Designing a minibinder against a bacterial DUF2750 domain-containing protein

The starting design is a 78-residue minibinder that rests its third and fourth helices against a bacterial DUF2750 domain-containing protein, on a site made mostly of loops.

Target sequence: MQLEELKGKLALFKFAEEIRDDLPLFQLYKDEVWAVVTGIDDVGIWIENPSYELGVWWDDQGDLIPPNKQVKEKVKANILIPWRFIKAVMSVEDERFQKVKSKQLPGFQVYR

Starting design: GEDEEIEAVLKKFPVLKEKDREEMYAHVRKLPKEPTMKDKEKLVKDLFDIAPFAGASSDEANQIAYETYMKAKALRAQ

Co-folded model of the target and the binder:
């Protein structure tokens, strides 16, 4: 009922199956993720990937750069998920949990 | 054969189950003998995207995609 109160909070999202193949575009590899809500509007909910990885994988000769030589940069990205693709959202109101869990998600994706 | 050589690379990574390796190999099969840059990019991207669903970290997914692609490239060049 009080969706506006989610803004700025960490929430657990369950996404619908029809968006699953698009999730990797945002470096989301599960349909259940913890993410901070950065915005809410009529279209959907804005969530943050705090460590979206940008990098150059290919050199100027068209050769794949070995992983240990790739220059990578992590940036904050905001992703809009339309409401129809969200099956459930859970928020835990304990502030200590919010701070600890956010720190435990560097790189955004927890592969478990 | 090609199947065996790609499987040997993929089996170095215990996070990948048989279904994951079969899915990755299906993408390797699509690489033409003389691939364009778009063909190469698509294969590497597809391989990278499968590994995290199997539980791989981002670093591990990158390594899997790299080694699998390099083997596929070598096999096409013979």
């Amino acid at each position: 009922m009080q969706l506006e109160e989610l803004k700025g909070k960490l929430a657990l999202f369950k996404f619908a199956e029809e968006i699953r193949d698009d999730l990797p575009l945002f470096q989301l590899y599960k349909d259940e993720v913890w993410a901070v809500v950065t915005g809410i509007d009529d279209v959907g909910i804005w969530i943050e990937n705090p460590s979206y990885e940008l990098g150059v994988w290919w050199d100027d000769q068209g050769d794949l750069i070995p992983p240990n030589k790739q220059v990578k940069e992590k940036v904050k990205a905001n992703i809009l998920i339309p409401w129809r693709f969200i099956k459930a959202v859970m928020s835990v109101e304990d502030e200590r949990f919010q701070k600890v869990k956010s720190k435990q998600l560097p790189g955004f994706q927890v592969y478990r | 054969g090609e199947d065996e050589e790609i499987e040997a690379v993929l089996k170095k990574f215990p996070v990948l189950k048989e279904k994951d390796r079969e899915e990755m190999y299906a993408h390797v099969r699509k690489l033409p003998k003389e691939p364009t840059m778009k063909d190469k990019e698509k294969l590497v991207k597809d391989l990278f995207d499968i590994a995290p669903f199997a539980g791989a970290s981002s670093d591990e997914a990158n390594q899997i995609a790299y080694e699998t692609y390099m083997k596929a490239k070598a096999l096409r060049a013979q």

Binder helix 3 lies across target W57 and W58 and reaches P24 and Y29. Helix 4 covers the target stretch from L64 to P67 and makes polar contacts with target E53, D63, Q70 and K72. All structures and binding effects here are computed, not measured.

Trial 1 is M37L, in helix 3, where methionine touches target W58 and G62. In the model, the edit renders the binder no more or less sticky toward the target. Leucine keeps W58 but loses G62, suggesting that the glycine contact adds little. Only improvements are carried forward, so methionine stays.

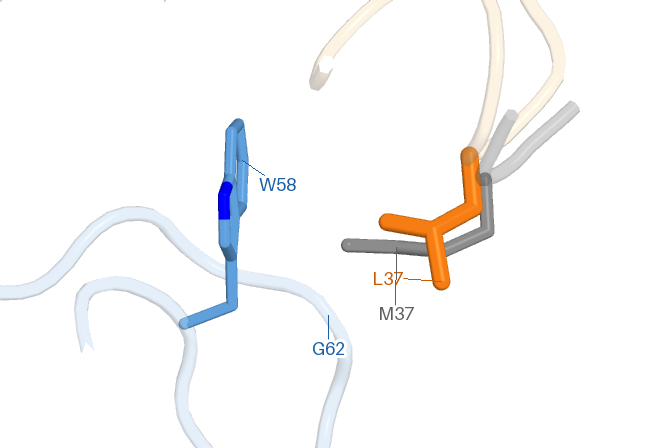
M37L beside target W58 and G62, with the old side chain gray, the new one orange and target residues blue. These views use one predicted model apiece and draw its polar contacts as dashes; the text counts only contacts that most of the models share.

Trial 2, Y66I, replaces a helix 4 tyrosine lying along target L64, I65, P66 and P67. The variant is predicted to perform far worse than the best design so far. No reliable bound arrangement emerges. A short, branched side chain probably cannot cover this loop as a flat ring does.

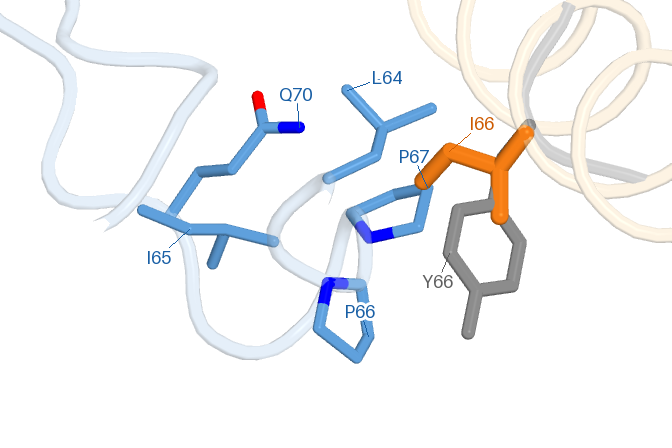
Y66I laid onto the earlier pose, with target L64 to P67.

Trial 3, G55W, changes a binder loop glycine that has no consistent target contact. The variant is a weaker predicted binder than the best design so far, and its placement is uncertain. Tryptophan may crowd the interface, or the loop may need glycine's backbone freedom.

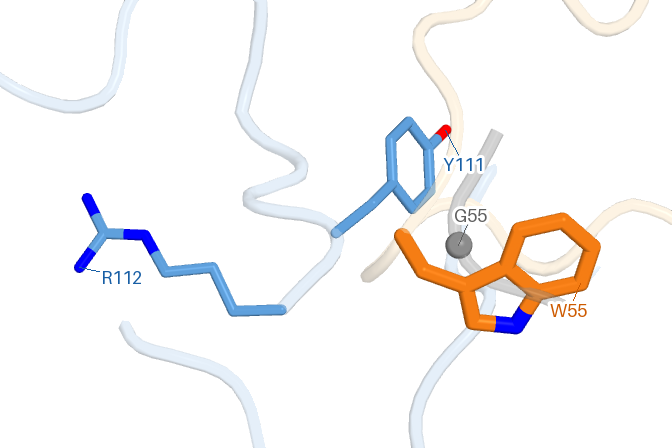
G55W laid onto the earlier pose, with target Y111 and R112.

Trial 4 is D49F, at a helix 3 aspartate that grazes target P24 and Y29. The edit leaves the modelled binder about as sticky as before. Phenylalanine settles against target P24 and L25 and the binder shifts, making new contacts with target R20, Y29 and W57 but breaking the salt bridge from binder D59 to target K72. Gains and losses may cancel.

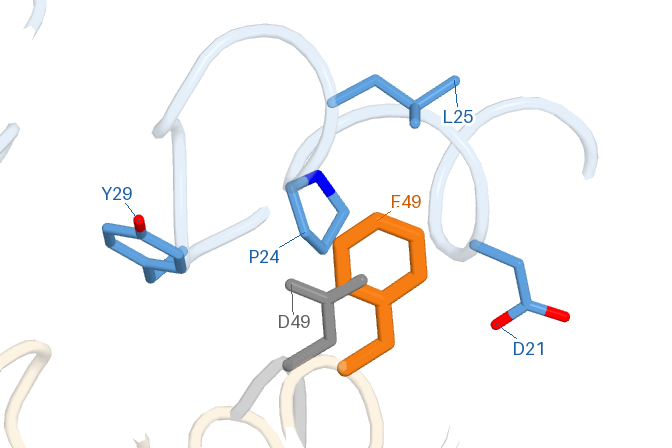
D49F with target D21, P24, L25 and Y29.

Trial 5, F53E, replaces a helix 3 ring resting on target P24 and Y29. The variant is computed to perform worse than the best design so far and cannot be placed with confidence. A carboxylate is probably a poor partner for these two rings.

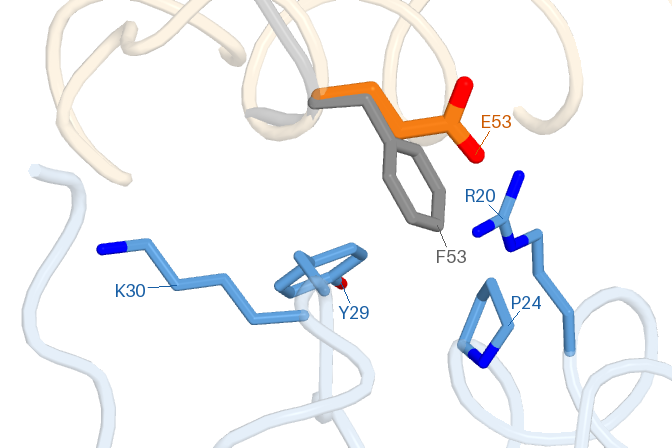
F53E laid onto the earlier pose, with target R20, P24, Y29 and K30.

Trial 6, F48V, shrinks a helix 3 residue touching target W57. Predicted binding is about the same as for the best design so far. Valine still reaches W57, although binder N62 loses its hydrogen bond to target Q70. A ring seems unnecessary here.

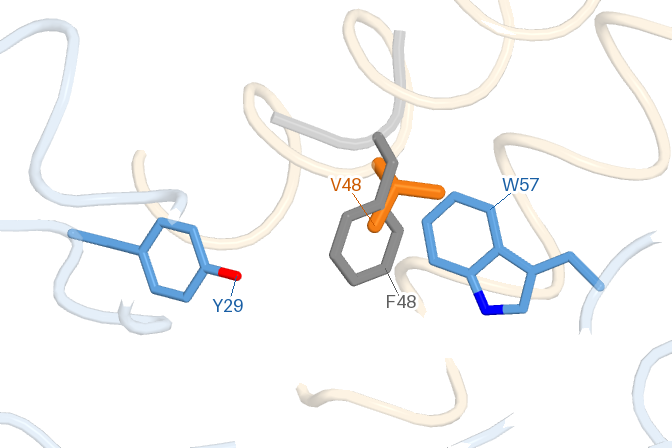
F48V with target Y29 and W57.

Trial 7 is S58D, in helix 4, where serine hydrogen-bonds to target E53. The edit is predicted to render the binder less sticky, and no dependable complex emerges. The likely reason is that a hydrogen-bond donor has become a negative charge facing another negative charge.

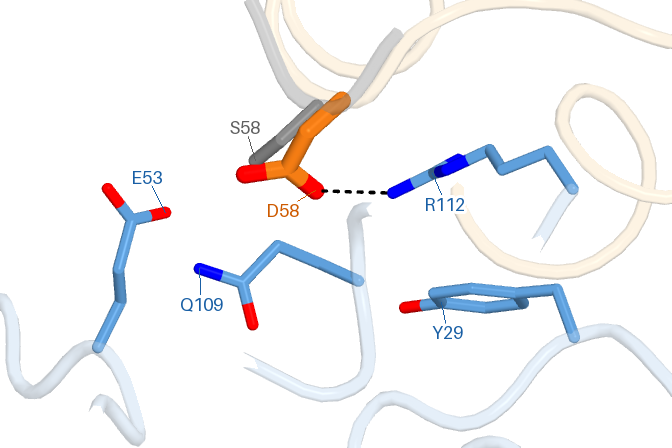
S58D with target Y29, E53, Q109 and R112.

Trial 8, E41K, reverses the charge of a helix 3 residue lying against target W58. The variant is predicted to perform better than the best design so far, and the edit is carried forward. Lysine touches the same tryptophan, so the contacts alone do not explain the gain. A positive charge may suit the electron-rich indole ring better.

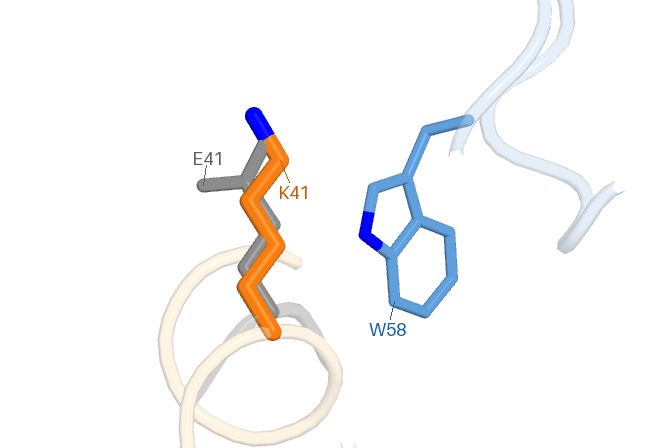
E41K with target W58.

Trial 9, K40Q, changes the neighboring binder lysine, which also leans on target W58. In computed binding, the variant is much like the best design so far. Glutamine only brushes W58, so close contact from this position appears dispensable.

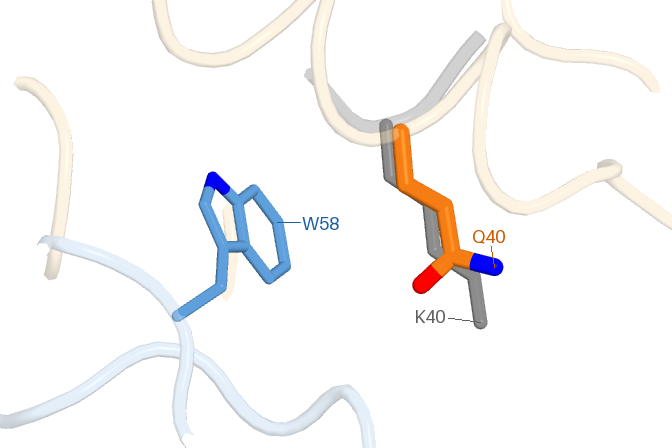
K40Q with target W58.

Trial 10 is N62Y, in helix 4, where asparagine touches target P67 and hydrogen-bonds to Q70. In the model, the edit renders the binder stickier, and it is kept alongside E41K. Tyrosine contacts target W57, L64, P67 and Q70 and hydrogen-bonds to the I65 backbone, while binder Q63 now meets P67. The ring probably fills space that asparagine leaves open, with its hydroxyl supplying a polar anchor.

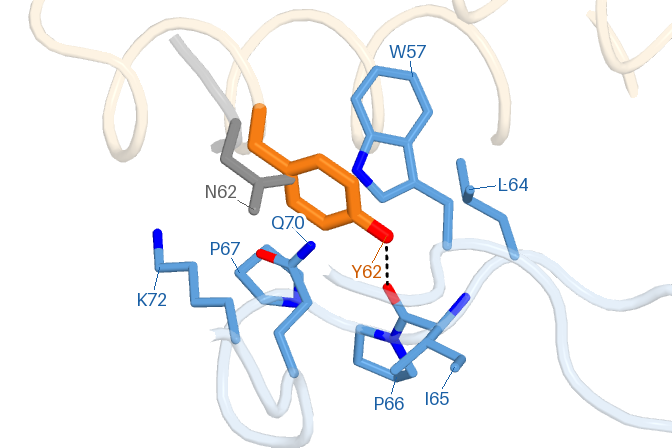
N62Y with target W57, L64 to P67, Q70 and K72.

Trial 11, Y66E, puts an acid in place of the tyrosine covering target L64 to P67. The variant is predicted to perform far worse than the best design so far, with no trustworthy placement. As with isoleucine, the ring is gone, and burying a charge against this nonpolar stretch is probably costly too.

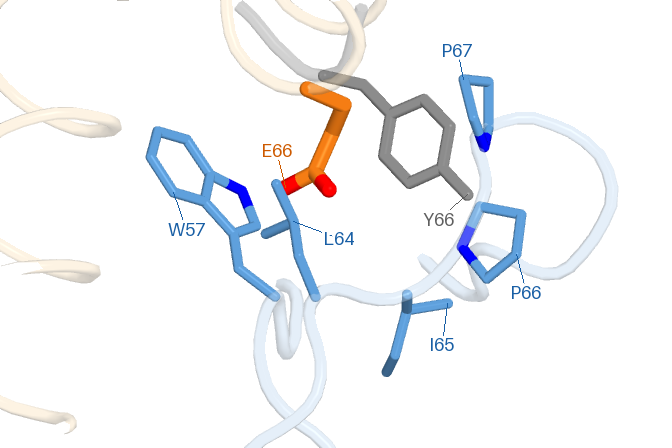
Y66E laid onto the earlier pose, with target W57 and L64 to P67.

Trial 12, Y69M, replaces a helix 4 tyrosine spanning target W58 and L64. The variant is a weaker predicted binder than the best design so far. Methionine keeps L64, which binder M70 now also touches, but loses W58. Bridging both target residues appears to matter.

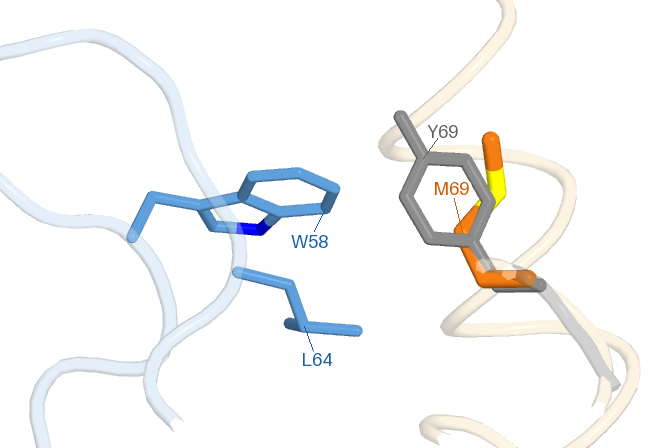
Y69M with target W58 and L64.

Trial 13, Y66F, removes only the hydroxyl from the ring on target L64 to P67. The edit leaves the modelled binder about equally sticky. Phenylalanine keeps the same contacts, which points to the ring as the useful part.

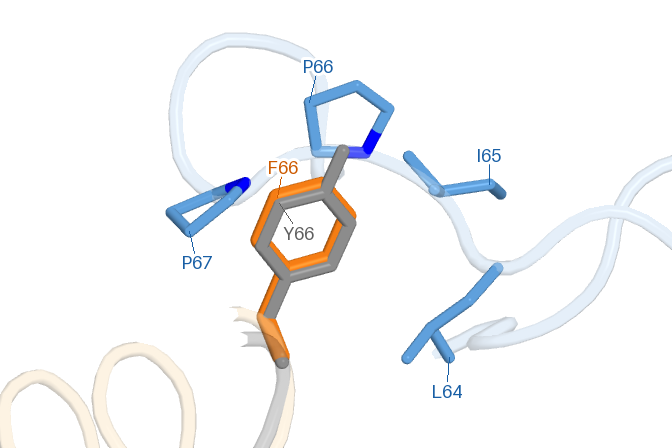
Y66F with target L64, I65, P66 and P67.

Trial 14, F48Y, adds a hydroxyl to the helix 3 ring beside target W57. The variant is predicted to perform on par with the best design so far. The W57 contact persists, as it does with valine, so this position seems tolerant.

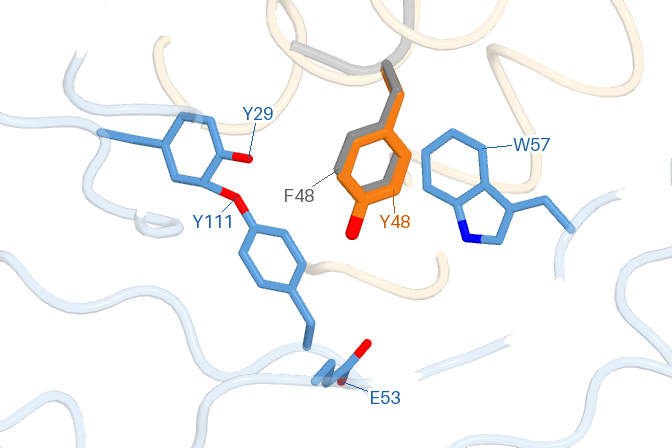
F48Y with target Y29, E53, W57 and Y111.

Trial 15, P52Y, replaces a helix 3 proline that sits against target Y29. The variant is computed to bind more weakly than the best design so far. Tyrosine keeps Y29 and adds target Q109, but binder D49 loses contact with target P24. The rigid, bulky ring may disturb the nearby fit.

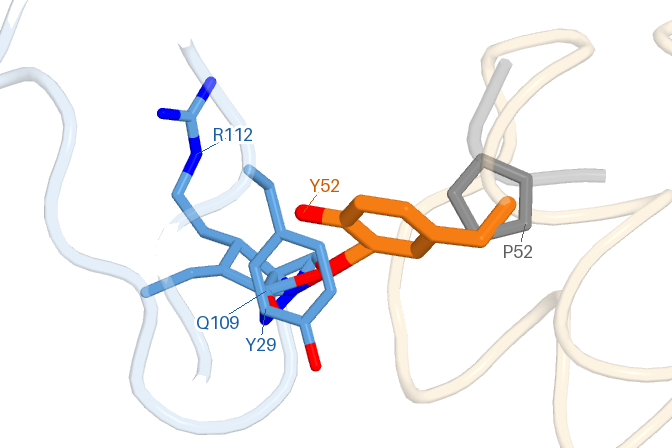
P52Y with target Y29, Q109 and R112, the old binder laid onto the new pose.

Trial 16, P52R, replaces the same proline on target Y29. In the model, the edit renders the binder stickier, and it joins E41K and N62Y. Arginine keeps Y29, and binder S58 gains a hydrogen bond to target K72. A flexible, positive side chain may settle against the target ring more easily than tyrosine does, and the new bond may help.

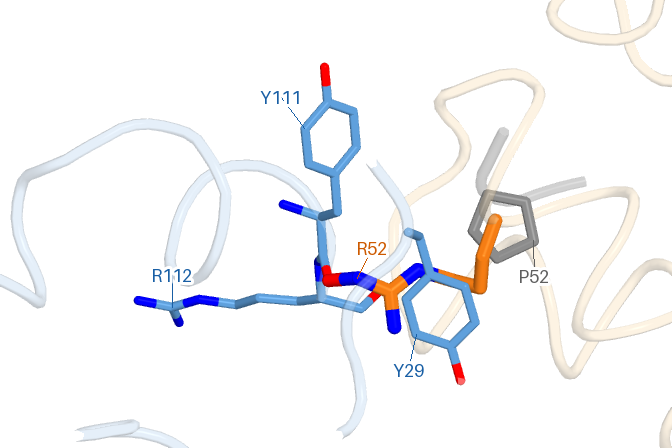
P52R with target Y29, Y111 and R112.

Trial 17, Y66W, enlarges the ring lying on target L64 to P67. The variant is expected to perform on par with the best design so far. Tryptophan loses I65 but holds L64 and both prolines, again suggesting that an aromatic face is what counts.

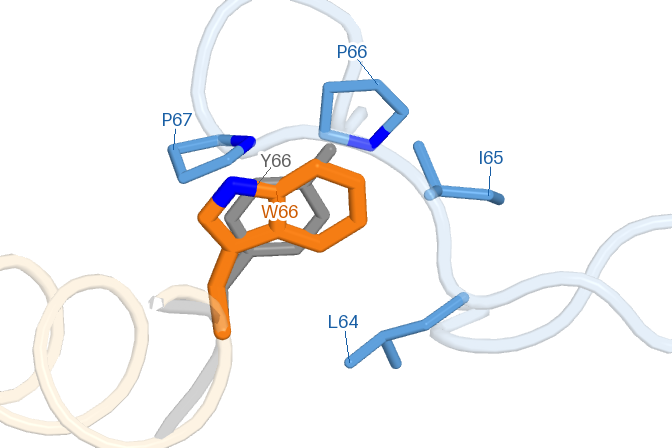
Y66W with target L64, I65, P66 and P67.

Trial 18, A56M, lengthens a binder loop residue with no stable target contact. Predicted binding is essentially that of the best design so far. Methionine finds no lasting partner either, which probably explains the lack of effect.

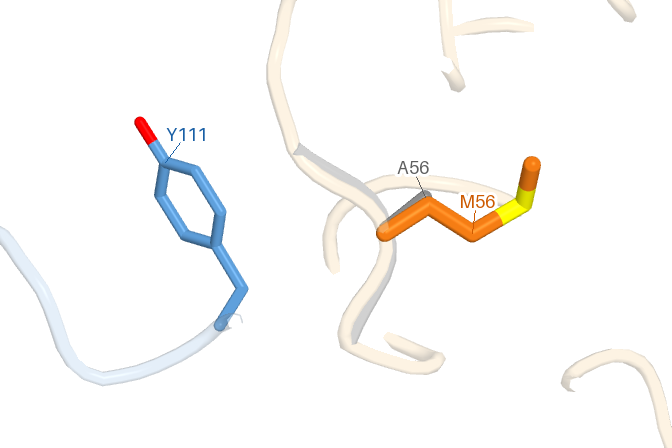
A56M with target Y111.

The best design overall is E41K+P52R+N62Y. It is predicted to bind far better than the starting design, and its interface is modelled with confidence.

Final design: GEDEEIEAVLKKFPVLKEKDREEMYAHVRKLPKEPTMKDKKKLVKDLFDIARFAGASSDEAYQIAYETYMKAKALRAQ

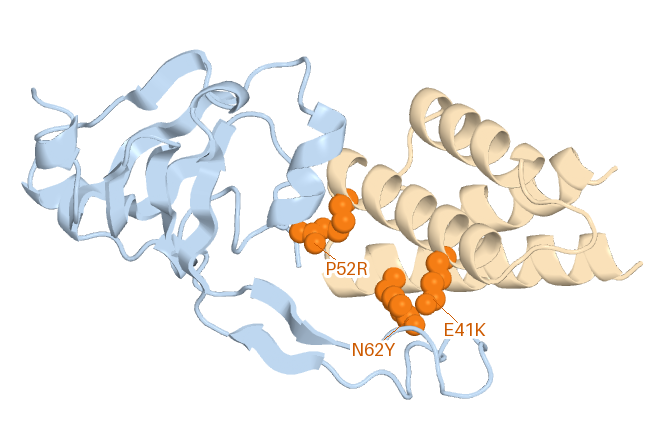
The whole final complex, with the target pale blue, the binder pale orange and the side chains of E41K+P52R+N62Y as orange spheres.

Against this target, the predictions favor aromatic side chains on helix 4 covering target W57, W58 and L64 to P67. Binder position 66 needs a ring, with tyrosine, phenylalanine and tryptophan serving about equally. Tyrosine is favored at 69, where it spans target W58 and L64, and at 62, where in the final model it hydrogen-bonds to the backbone of target W57 and I65.

On helix 3, they favor positive side chains beside target rings, K41 at W58 and R52 at Y29, and phenylalanine at 53 against target P24 and Y29. Nearby, binder S58 offers a small, neutral hydrogen-bonding partner to target E53 and K72. Binder V44 and the salt-bridging D59 and K73 also sit in the interface but are untested, while positions 37, 40, 48, 49 and 56 accept the edits tried without clear gain. The predictions disfavor acids at binder positions 53, 58 and 66, loss of the ring at 66 or 69, and bulky rings at 52 or 55.